Q: How does a small binder grip a mostly helical surface where alanine, glycine and leucine lie among charged side chains? The target is a DUF732 domain-containing protein from Actinomycetes, and the minibinder has 70 residues.

Target sequence: MNMVKLFLAAIWATTLIGMAGVARADDDPRDAAFLQALQEVGITYPSADRVIASGKAVCSYMAGGHSPNATVQMVAEENPELSPDQALQFVDLARGAYCPLPPMGGGGGG

Starting binder: SPALLEALMSIFTFLTTARSEGIAEVRREFPNGGKEADEKIAYINSLLNVAIRVYGKLVIKELEKAAANA

A: It has to cover the nonpolar patches while accommodating the charges, and this one brings two helices to the task. All the structures and changes in binding here come from computation, not measurement. Each step is compared with the incumbent, the best design so far.

Q: What does L58M do in the binder's second helix?

A: It is predicted to be neutral, so the starting design remains the incumbent. L58 rests against target Q36 and A37, and methionine also reaches target A33 and E40, while binder F14 picks up target C99. The wider contact brings no evident advantage.

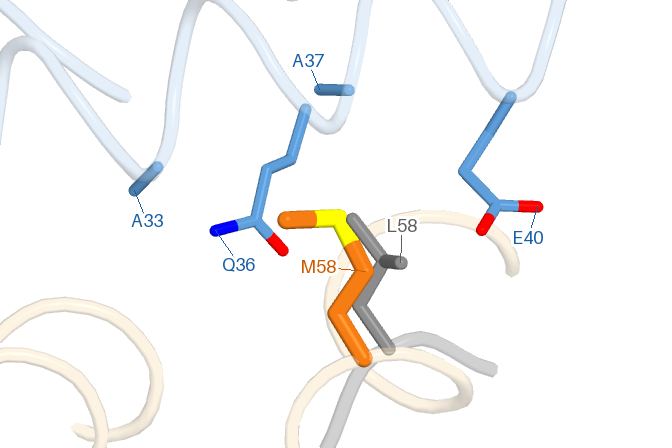
L58M beside target A33, Q36, A37 and E40, with the old side chain gray, the new one orange and target residues blue. In every panel, a dashed line is a polar contact in that particular model; the text counts only contacts that most of the models share.

Q: And Y55I, on the same helix?

A: Predicted binding is far weaker. Y55 lies against target A33, A37 and L93 and hydrogen-bonds to the L93 backbone, whereas the variant cannot be placed reliably. Isoleucine lacks both the ring and the hydroxyl, and either loss could matter.

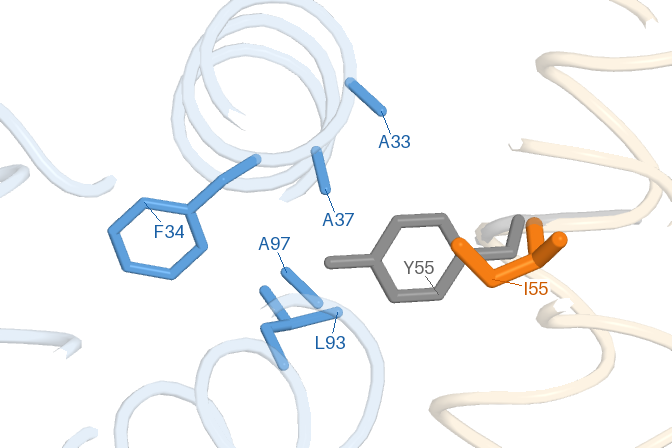
Y55I laid onto the earlier pose, near target A33, F34, A37, L93 and A97.

Q: What about L4R/A51S, one mutation in each helix?

A: The pair comes out behind in the prediction. L4 contacts target A32 and A33; arginine keeps A32, loses A33 and hydrogen-bonds to target Q36. A51 only grazes target D92 and L93, while serine hydrogen-bonds to their backbones. Binder I11 also gains target R30. The new bonds may not repay the cost of taking polar groups out of water, but neither mutation can be blamed separately.

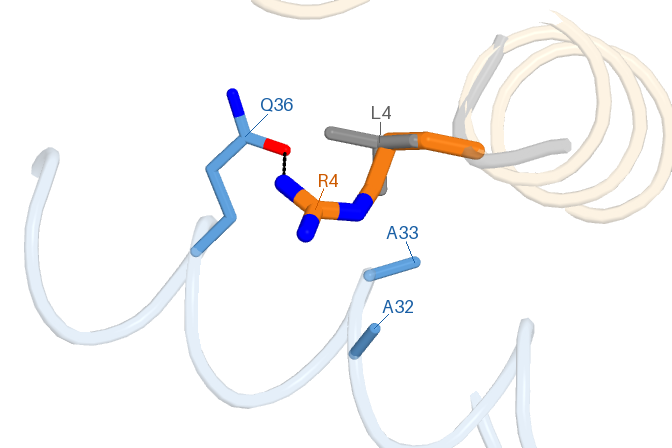
L4R near target A32, A33 and Q36, with the old binder laid onto the new pose.

Q: How does S10E fare in the first helix?

A: Predicted binding is stronger, and this variant becomes the incumbent. The serine's hydrogen bond to target R30 gives way to a salt bridge. A negative carboxylate probably suits that positive arginine better than a neutral hydroxyl does.

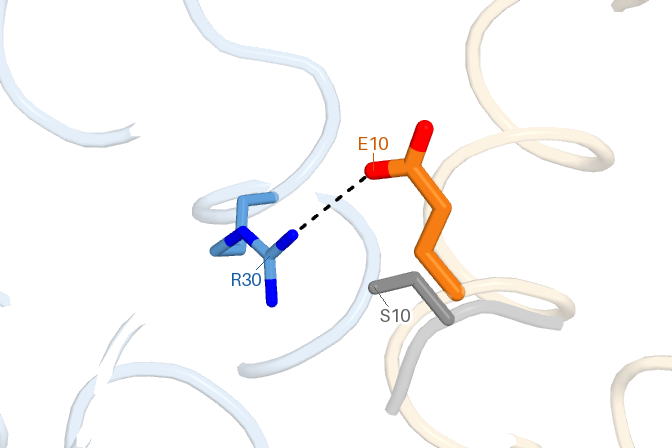
S10E beside target R30.

Q: Does E6T, a helical turn earlier, change anything?

A: The prediction is essentially level, and E6 stays. Neither side chain makes a lasting contact with the target, which plausibly explains the indifference.

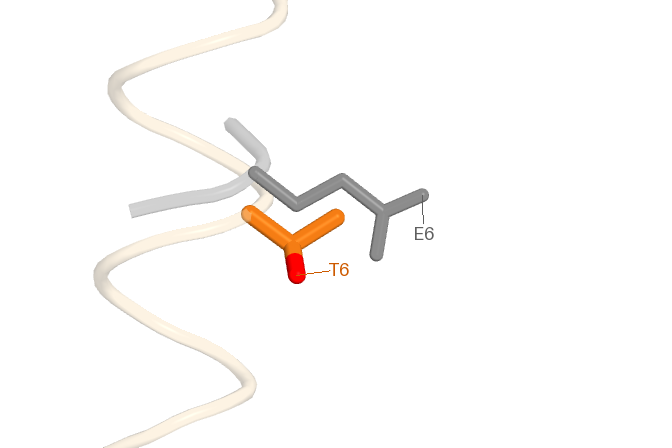
E6T, with no target residue close enough to be drawn.

Q: What happens with A51Y?

A: It is predicted to be strongly deleterious. In the incumbent, A51 sits against target D92, and with tyrosine no dependable arrangement of the complex emerges. A space that fits a methyl group probably cannot take an aromatic ring.

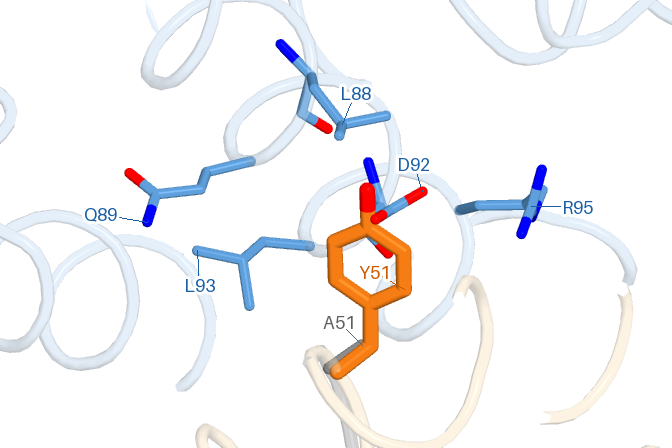
A51Y laid onto the earlier pose, near target L88, Q89, D92, L93 and R95.

Q: Where does L4Q/V54Y land?

A: Far behind the incumbent in the prediction. L4 covers target A32 and A33, and V54, on the second helix, nestles against target A37, E40 and L93. With both nonpolar side chains replaced, the binder's placement becomes uncertain. This step alone cannot apportion the loss.

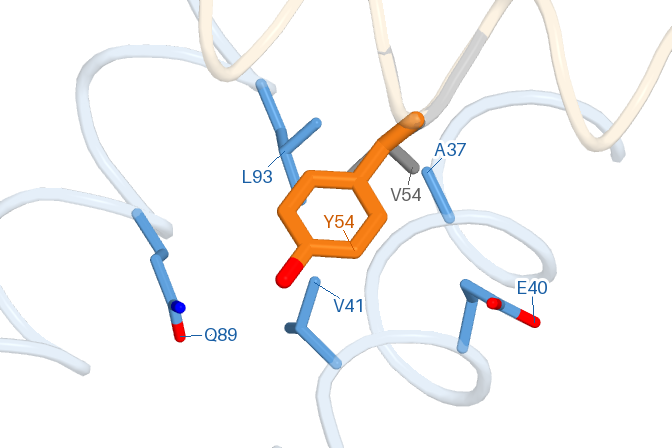
V54Y with target A37, E40, V41, Q89 and L93.

Q: And L48D/L58I, both in the second helix?

A: Together they weaken predicted binding. L48 brushes target R95, but aspartate finds no stable partner, despite its opposite charge. I58 keeps target Q36 and A37 and adds E40, and binder V54 gains target V41. These contacts do not explain the decline, though both new residues generally favor helices less than leucine does.

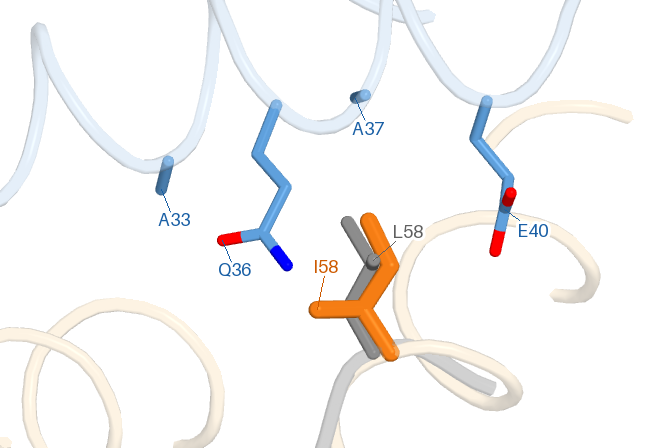
L58I beside target A33, Q36, A37 and E40.

Q: What does V54Y do by itself?

A: It comes out about even in the prediction and is not carried forward. The binder sits differently, however, with tyrosine meeting target M104 in place of A37, E40 and L93, so the tie does not show that a ring fits the valine's site. It does suggest that L4Q contributes to the earlier loss, at least alongside V54Y.

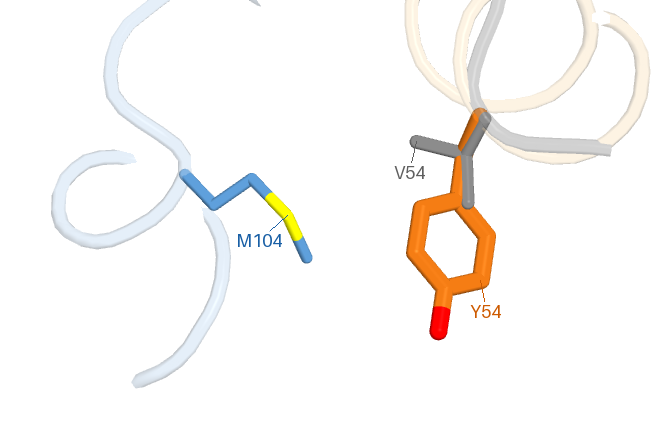
V54Y near target M104, with the old binder laid onto the new pose.

Q: How about A3L/Y55W, spanning both helices?

A: Predicted binding is much weaker. The incumbent's A3 touches target P29, and its Y55 combines nonpolar contact with the bond to target L93. The variant has no trustworthy modelled position. Tryptophan is bulkier and cannot put a hydrogen-bond donor in the same spot, a plausible cause, although A3L may share responsibility.

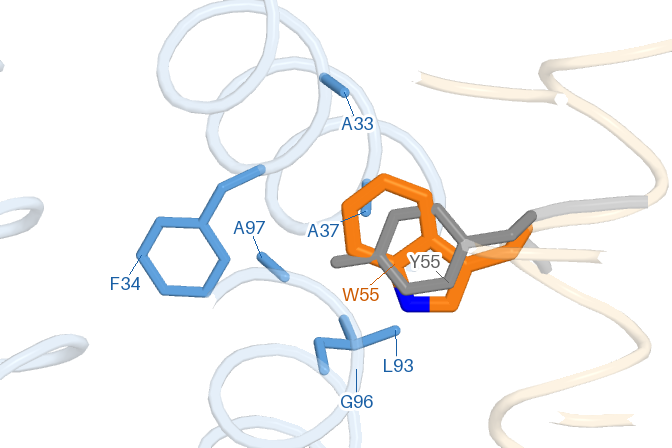
Y55W laid onto the earlier pose, near target A33, F34, A37, L93, G96 and A97.

Q: What is the result for A51N?

A: It falls far behind in the prediction. Asparagine keeps the alanine's contact with target D92, hydrogen-bonds to that residue's backbone and also touches target L93, so the contacts alone do not account for the loss. Taken with the tyrosine and serine variants, it suggests a tight site that tolerates added bulk or polarity poorly.

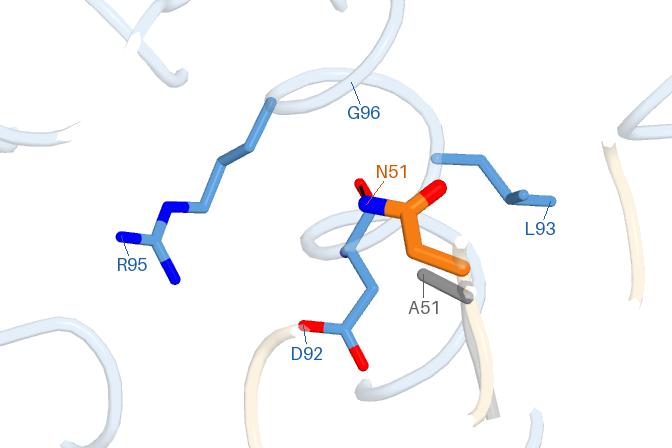
A51N among target D92, L93, R95 and G96.

Q: And F14Y, in the first helix?

A: Predicted binding hardly moves, and the incumbent stands. F14 leans on target C99 and P100, while tyrosine retains only P100. The added hydroxyl appears to offer nothing useful here.

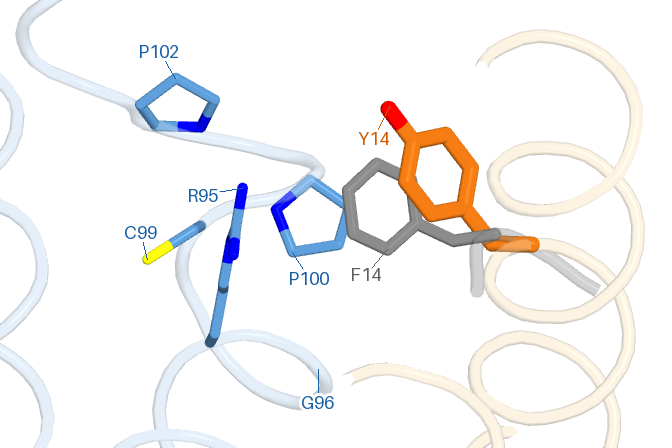
F14Y with target R95, G96, C99, P100 and P102.

Q: What comes of V50F, in the second helix?

A: It is predicted to be strongly beneficial and joins S10E in the incumbent. Valine scarcely reaches target Q89, whereas phenylalanine settles against target V41, Q89 and L93. Binder V54 gains contact with V41 too. The ring probably covers a nonpolar patch that valine is too short to fill.

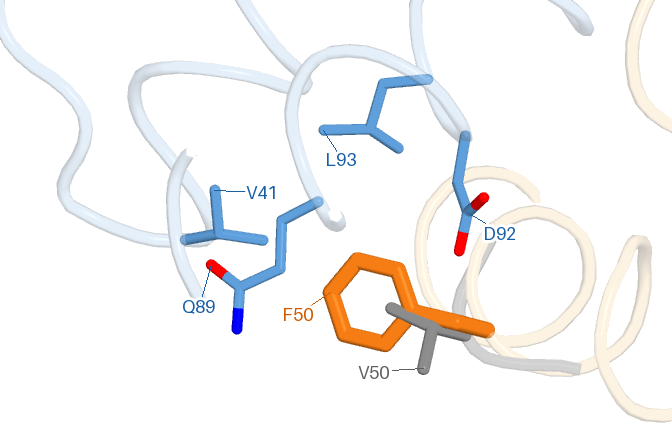
V50F beside target V41, Q89, D92 and L93.

Q: How does V54H compare with that incumbent?

A: Its predicted binding is far weaker. V54 fits against target A37, E40, V41 and L93; histidine holds no consistent contact, and the binder shifts. Both rings tried here on their own alter the pose, suggesting that this arrangement prefers a compact nonpolar residue, even though tyrosine finds a comparable alternative.

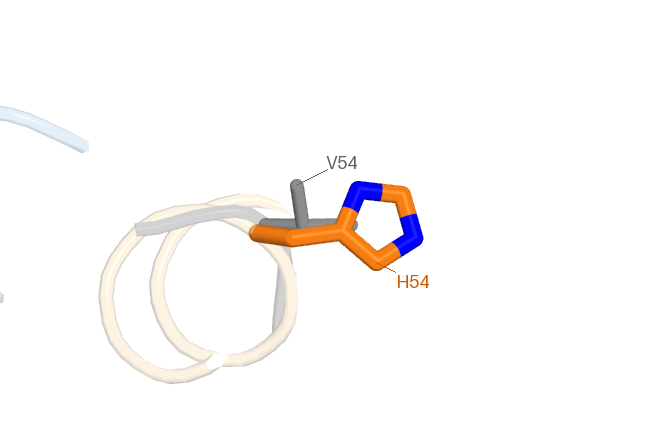
V54H with the old binder laid onto the new pose and no target residue close enough to be drawn.

Q: What about L47V/K61R, along the second helix?

A: This step is predicted to be deleterious. L47 contacts target P68 and makes a backbone hydrogen bond to target R95, while valine merely skims target D92 and R95. Binder F14 also loses target C99. Arginine preserves the lysine's salt bridge with target E40, so L47V is the likelier cause, though it is not tested alone.

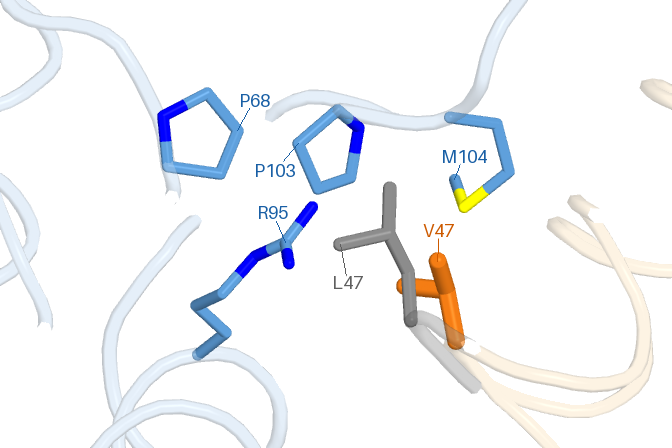
L47V with target P68, R95, P103 and M104.

Q: And A7G/F14E, in the first helix?

A: The pair comes out ahead in the prediction, and both mutations are kept. A7 rests on target P29, whereas glycine only grazes target P29, R30 and A33. Position 14 trades target C99 and P100 for a salt bridge with R30, joining binder E10.

Nearby, binder E6 replaces A3 against target P29, binder L4 exchanges target A33 for Q36, binder A18 gains target L101, and binder A51 loses target D92. The added charge pairing may drive the gain, or glycine may let the helix settle differently; their effects cannot be separated.

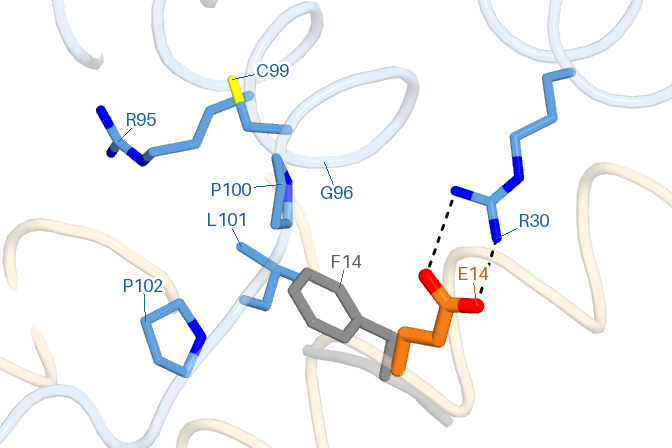
F14E with target R30, R95, G96 and C99 through P102.

Q: Which design is best overall?

A: The one carrying A7G/S10E/F14E/V50F. Its predicted binding is far stronger than the starting design's, and its interface is modelled with confidence.

Final binder: SPALLEGLMEIFTELTTARSEGIAEVRREFPNGGKEADEKIAYINSLLNFAIRVYGKLVIKELEKAAANA

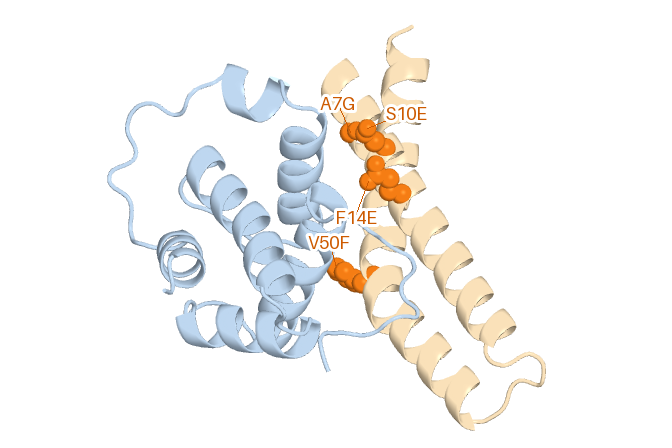
The whole final complex, with the target pale blue, the binder pale orange and side chains that differ from the start as orange spheres.

Q: So what does this target want from a binder?

A: On the first helix, the predictions favor negative charge facing target R30: glutamate at 10, and also at 14 when accompanied by G7. Binder L4, L8, I11 and L15 supply nonpolar contact around target A32, A33, G96 and A97.

On the second helix, they favor phenylalanine at 50 and compact valine at 54 against target V41 and L93, with tyrosine at 55 bonding to the L93 backbone. Leucine appears to suit 47, position 58 accepts leucine or methionine, and binder K57 and K61 pair with target E40.

They argue against enlarging binder A51, replacing Y55 or putting histidine at 54. Less certainly, since the evidence comes from paired mutations, they also disfavor polar residues at 4 and a shorter side chain at 47.